A histidine lies among leucines and glutamates on one helix of the ImpA N-terminal domain-containing protein from Enterobacteriaceae. Its ring can both pack and form hydrogen bonds, and the starting design, a 63-residue helical minibinder, used it in both ways.

Target sequence: MTLNWIQQSVLDTTGGWDNDTQSVPVTAGNDDILALEPEAVALADSEGLDAALNWLQNRPGLTTTRQRWLLRLLMGRIAEQYGKNELAIHLFAELGERAEEVMLSDWEPELLFEVQARHLKLLRLKAGRSEADKVRLNPLMEQLLAGLIAVDPVRASVLCA

Starting binder: SSRIYEEFYELLERLRREGISVLKFFDRAEDFIEEALEAGEISEEEADELFDILVRYMFRYMA

Predicted starting complex, target first:
Amino acid sequence: MTLNWIQQSVLDTTGGWDNDTQSVPVTAGNDDILALEPEAVALADSEGLDAALNWLQNRPGLTTTRQRWLLRLLMGRIAEQYGKNELAIHLFAELGERAEEVMLSDWEPELLFEVQARHLKLLRLKAGRSEADKVRLNPLMEQLLAGLIAVDPVRASVLCA
Amino acid sequence: SSRIYEEFYELLERLRREGISVLKFFDRAEDFIEEALEAGEISEEEADELFDILVRYMFRYMA
Repeated sequence: MTLNWIQQSVLDTTGGWDNDTQSVPVTAGNDDILALEPEAVALADSEGLDAALNWLQNRPGLTTTRQRWLLRLLMGRIAEQYGKNELAIHLFAELGERAEEVMLSDWEPELLFEVQARHLKLLRLKAGRSEADKVRLNPLMEQLLAGLIAVDPVRASVLCA
Repeated sequence: SSRIYEEFYELLERLRREGISVLKFFDRAEDFIEEALEAGEISEEEADELFDILVRYMFRYMA
């Protein structure tokens, strides 16, 4: 449900910039990256996952760590949607580890929550396929769940149910 | 062993120079990791480490 509610909230903000930017001009390029998602999905539907990821990979003008982080988030969303779970797992793991470098916990906590929740979901699916994987992955899944509870205990308790 | 990690980095460099797509890059490197894991040359923890290296490499050094 509504994995892009932050983008929708930004789009609902009608700040008075004349340059076709939202009310958050410093971050306008970052919002533009996540706004590519409908087009990437349409491309994946028509031409395949490989075409969508290649199209995203070839985006020009990714000059900041935050922009590259957001592009990887979008690639992770698409990889998960089209069943490339191992790719998505390791993308979300990397995104979670690098979140402090882009200060997302202070600025965009909903994106960090999303990354950790998607990571946990995919680890649970992987752990359900093998008892050896379940035992190996359980400490990480518990750590992720604890982090989600610390941020939003109501939504995290639904994940536990 | 350290030889498997050296071979993995050599594979990643070759794939980078080939300029293949993100998905094909990942799939080729995944095959290497899974073959090494099935052959008993690496542990599951080492396989996870190689996957992490793979993802960081793909998005840092691919044109």

That histidine is the target's H90. The binder's third helix lay across it, while the second reached the target's L53, K84 and L87. All structures and binding outcomes here were computed, not measured.

## Step 1: F26L

For F26L, the predicted binding verdict was strongly unfavorable. F26, on the binder's second helix, had packed against the target's E86 and L87. Leucine left no reliable pose, suggesting that this spot needed the broader aromatic ring.

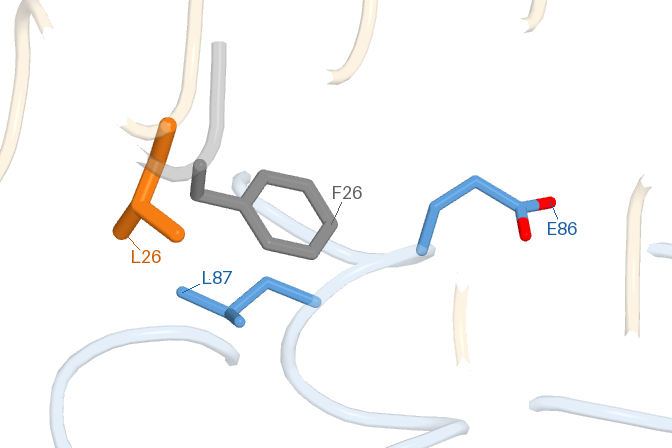
F26L beside target E86 and L87, with the old side chain gray, the new one orange and target residues blue. Only one of the repeated predictions is pictured each time, with dashes for its possible hydrogen bonds; the text goes by what most predictions agree on, which may be fewer bonds.

## Step 2: M58D

Here M58D lowered predicted binding. M58, on the binder's third helix, had no steady target contact, yet the variant could not be docked confidently. Lost contacts cannot explain that, though aspartate may have destabilized the helix.

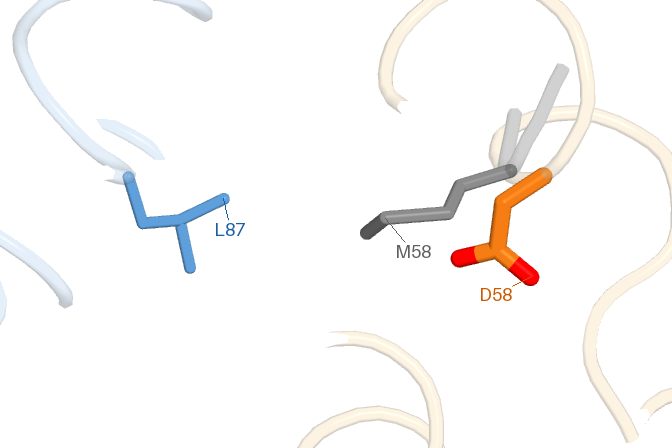
M58D near target L87.

## Step 3: V22N

With V22N included, the binder was expected to underperform the working design. On the second helix, valine's packing against target Q57 gave way to a hydrogen bond. Despite added packing elsewhere, a polar group seemed a poor trade for a nonpolar one.

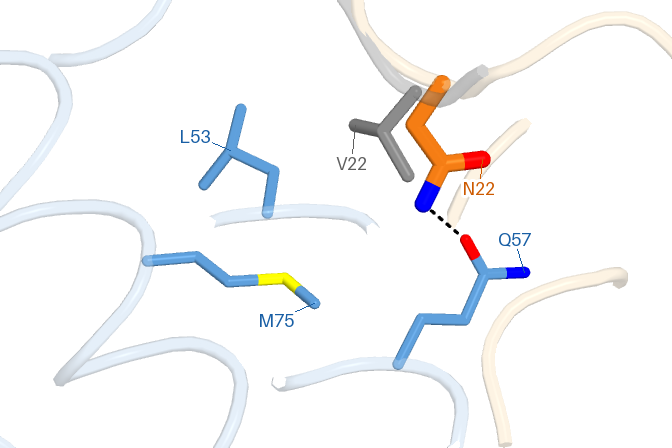
V22N with target L53, Q57 and M75.

## Step 4: E44H, F59Y, A63K

Looking at E44H, F59Y and A63K together, the prediction was unfavorable. E44 had formed a salt bridge with target R136, F59 had packed against target R72 and L91, and the terminal A63 had no steady partner. No dependable pose emerged, and no single replacement could be blamed.

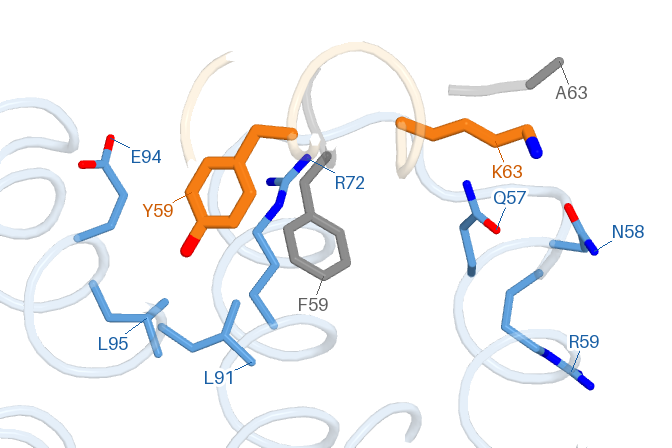
F59Y and A63K near target Q57, R72 and L91.

## Step 5: E45D

E45D raised predicted binding and entered the working design. On the third helix, glutamate had packed against target R136, which the shorter aspartate only grazed. Binder M62 gained a backbone hydrogen bond to target Q57, so the benefit may have come from how the whole helix settled.

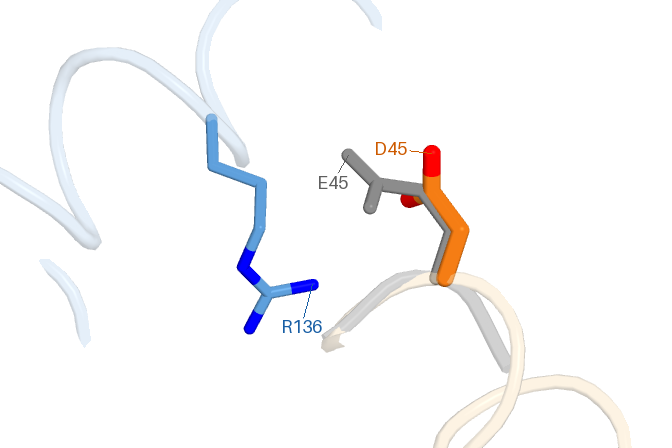
E45D beside target R136.

## Step 6: R56F

Carrying R56F, the binder was predicted to fall behind the working design. R56, on the third helix, had formed salt bridges with target E94 and E97, despite the nearby positive R98. The uncharged phenylalanine merely brushed E94, and M62's backbone hydrogen bond also disappeared.

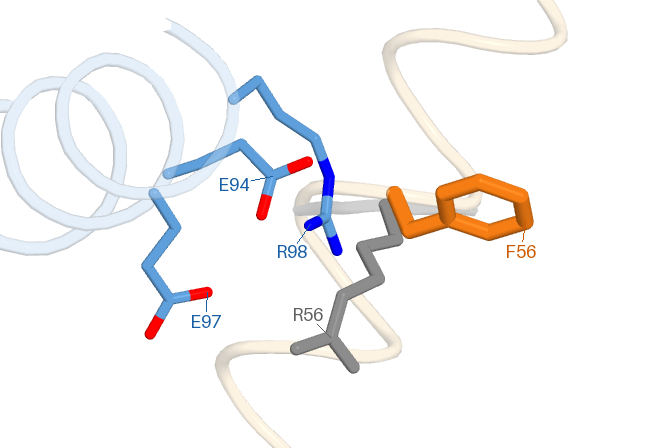
R56F with target E94, E97 and R98.

## Step 7: L23E, R56N

For L23E with R56N, the computed verdict was heavily unfavorable, and the pose was uncertain. Binder L23 had nestled among target L49, D50, L53 and K84. Glutamate would put a charge beside two leucines and an aspartate, while asparagine could not keep R56's salt bridges. Either might have hurt.

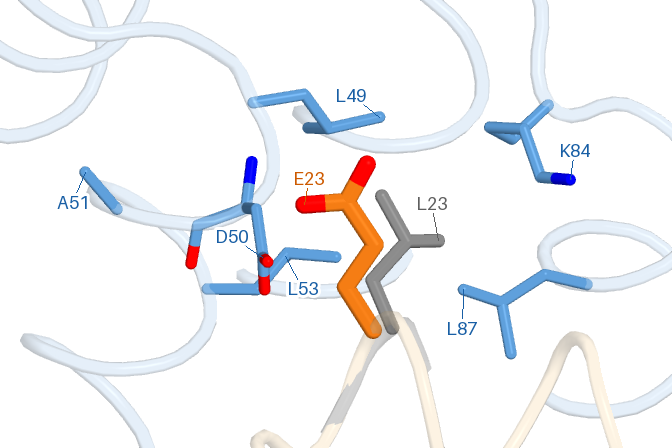
L23E laid onto the earlier design's pose, near target L49, D50, L53 and K84.

## Step 8: V22L, F51E

Together, V22L and F51E weakened modelled binding. L22 made a backbone hydrogen bond to target Q57, and E51 hydrogen-bonded to target H90 where phenylalanine had packed. The binder shifted, gaining a salt bridge from its K24 to target D50 but losing the one between E44 and R136. The new polar contacts apparently did not compensate.

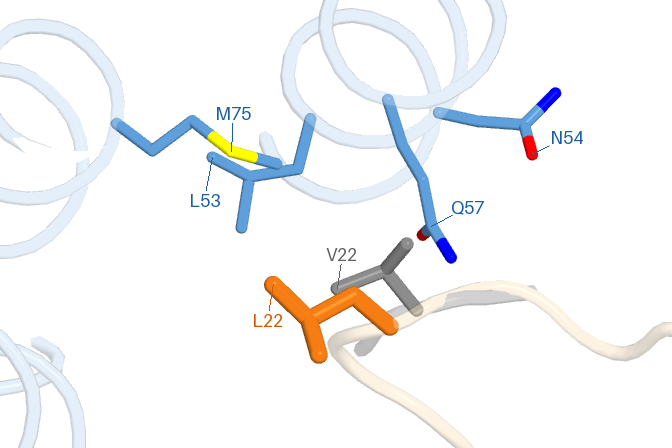
V22L with target L53, N54, Q57 and M75.

## Step 9: D27Q

With D27Q, the binder was expected to trail the working design badly. D27, on the second helix, had formed a salt bridge with target K84, which neutral glutamine scarcely reached. The bridge from R56 to target E94 went too, suggesting that D27 helped position the whole binder.

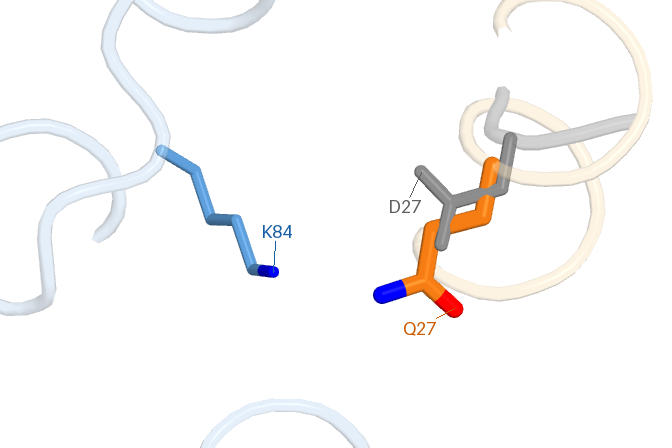
D27Q beside target K84.

## Step 10: V22M, F26L, E44H

Taking V22M, F26L and E44H together, the prediction was sharply unfavorable, with no trustworthy pose. The original residues had touched target Q57, E86, L87 and R136. F26L had caused a large drop alone, so this said little about the other two.

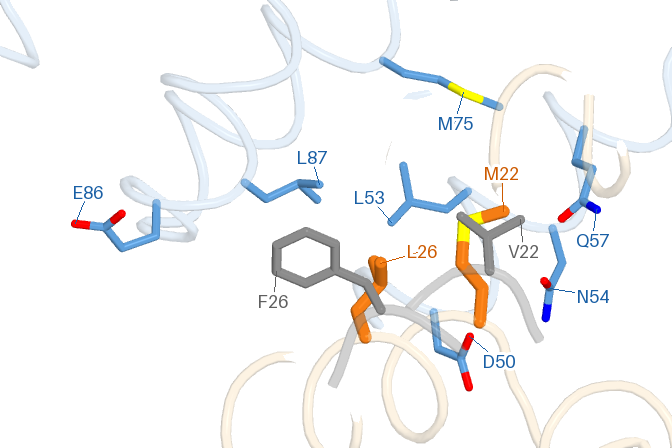
V22M and F26L near target Q57, M75, E86 and L87.

## Step 11: D52E, V55S, M62Q

Here D52E, V55S and M62Q reduced predicted binding. Position 52 stayed near the like charge of target E97, and position 62 still contacted target Q57. Serine, however, gave up valine's packing against target H90 and L91. That loss plausibly contributed, though the pose also shifted and R56's bridge to E94 broke.

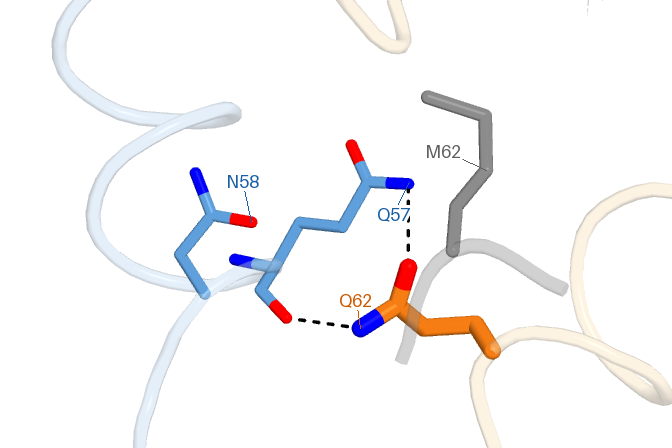
M62Q beside target Q57 and N58.

## Step 12: L23N, A63N

With L23N and A63N in place, the binder was predicted to do worse than the working design. N23 hydrogen-bonded to target K84 and still touched D50 and L53, but lost L49. N63 packed against target Q57, which alanine had only skimmed. Weaker hydrophobic packing at position 23 was the likelier cost.

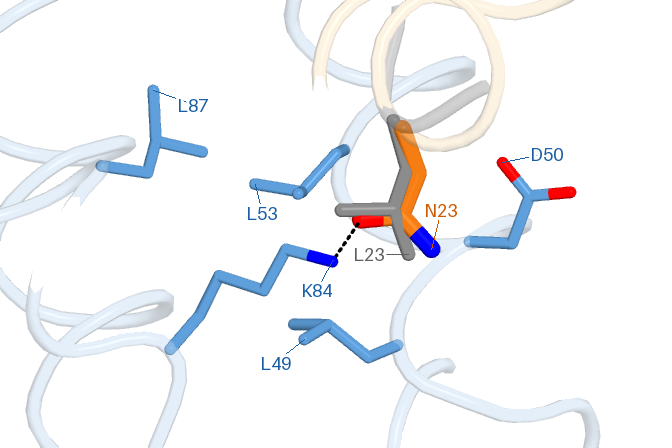
L23N among target L49, D50, L53, K84 and L87.

## Step 13: E44G, F51L, F59W

For E44G, F51L and F59W, the predicted verdict was favorable, and all three were kept. G44 swapped a salt bridge for a backbone hydrogen bond to target R136 and removed a negative charge near target D133. L51 still packed against H90. The larger W59 spread over target R72, E94, L95 and R98. Less repulsion or broader packing could each have helped.

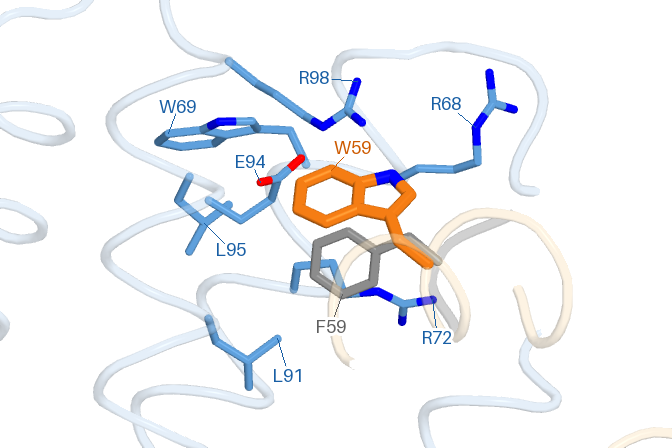
F59W with target R72, L91, E94, L95 and R98.

## Step 14: R56N

R56N on its own lowered computed binding. Asparagine hydrogen-bonded to target R98 but gave up the salt bridges with E94 and E97. As with phenylalanine, the result suggested that this acidic patch preferred a long, positive side chain.

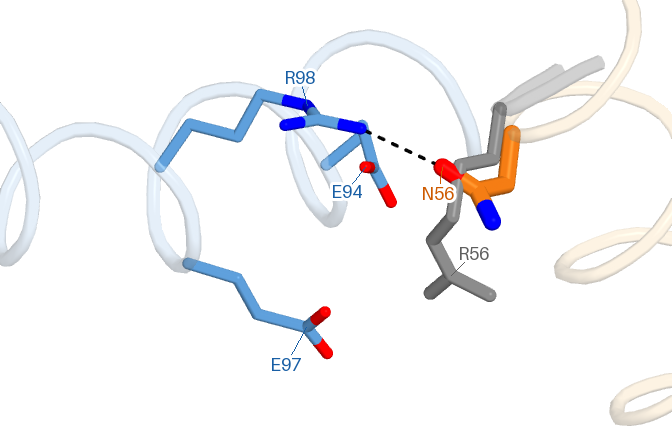
R56N with target E94, E97 and R98.

## Step 15: L51A, V55A, A63S

Given L51A, V55A and A63S, the binder was expected to lag far behind the working design. Both new alanines hardly reached target H90, packing against L91 vanished, and position 63 remained peripheral. D45 also lost a salt bridge it had by then formed with target R136. Stripping nonpolar bulk from the center of the interface probably mattered most.

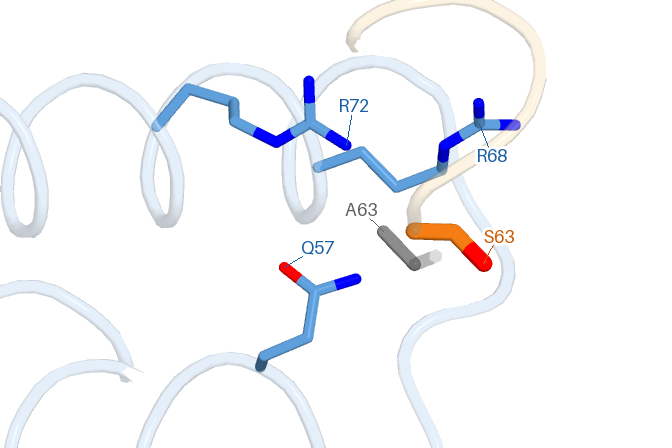
A63S near target Q57, R68 and R72.

## Step 16: V22S, K24N, R56E

Looking at V22S, K24N and R56E, the computed verdict was strongly unfavorable, with no reliable placement. V22 had contacted target N54 and Q57, while K24 had only grazed D50. Glutamate at position 56 would face the target's two glutamates, making repulsion a plausible but untested cause.

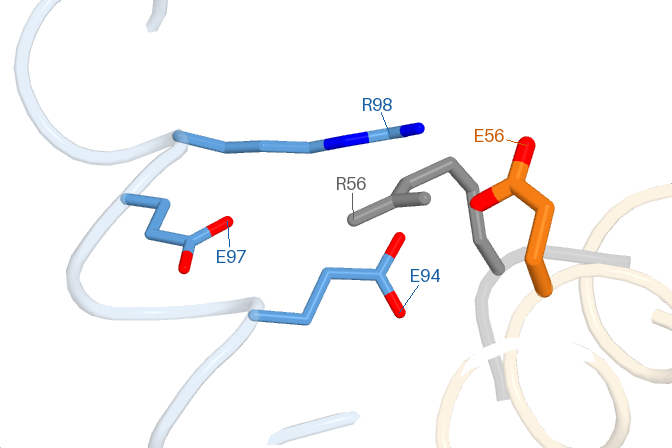
R56E near target E94, E97 and R98.

## Step 17: V22F, E34F

Here V22F and E34F greatly raised predicted binding, and both were kept. F22 retained valine's contacts with target N54 and Q57 and added L53, M75 and L87, a hydrophobic cluster well suited to an aromatic ring. F34, further along the second helix, packed against target E86 where glutamate had made no steady contact. Neither was tried alone, so the credit was shared.

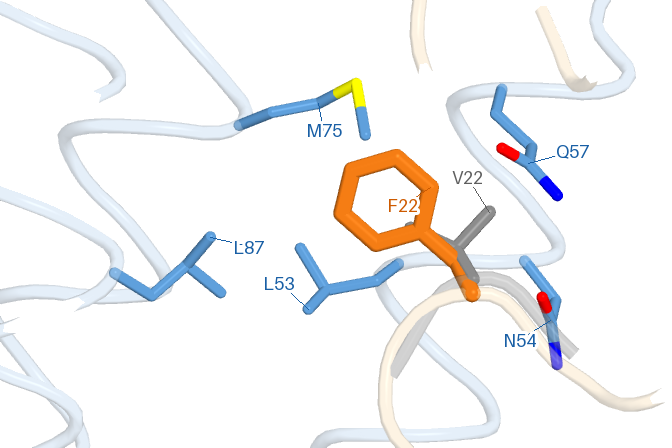
V22F among target L53, N54, Q57, M75 and L87.

## What the predictions favor

The last design was the best overall, carrying V22F, E34F, E44G, E45D, F51L and F59W. Its modelled interface was confident, and its predicted binding far exceeded that of the start.

Final binder: SSRIYEEFYELLERLRREGISFLKFFDRAEDFIFEALEAGEISGDEADELLDILVRYMWRYMA

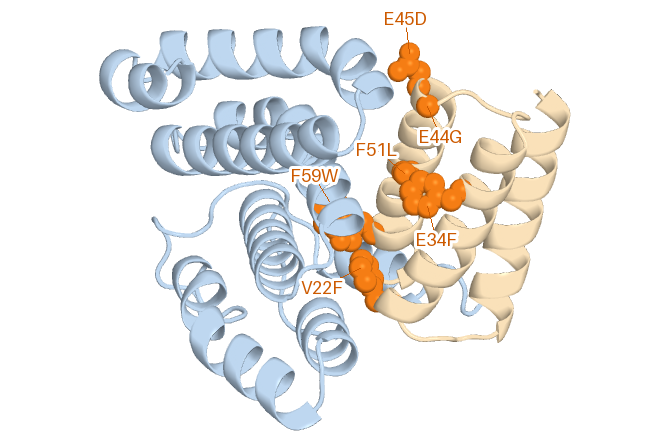
The final complex, with the target pale blue, the binder pale orange and side chains that differ from the start as orange spheres.

On the binder's second helix, the predictions favored leucine at 23 and phenylalanine at 22 and 26, covering target L49, L53, M75 and L87. On the third, they favored nonpolar side chains at 51 and 55 against H90 and L91, and tryptophan at 59 against R72, L91 and L95. F34 added packing against E86. Support for F26 was the most direct, since the other choices rested largely on grouped replacements.

Around that core, the target appeared to want complementary charges: binder D27 for K84, R56 for E94, and D45 and D48 for R136. The predictions argued against neutralizing 27 or 56, shrinking the central nonpolar residues, placing aspartate at 58, or trading hydrophobic packing for a lone hydrogen bond.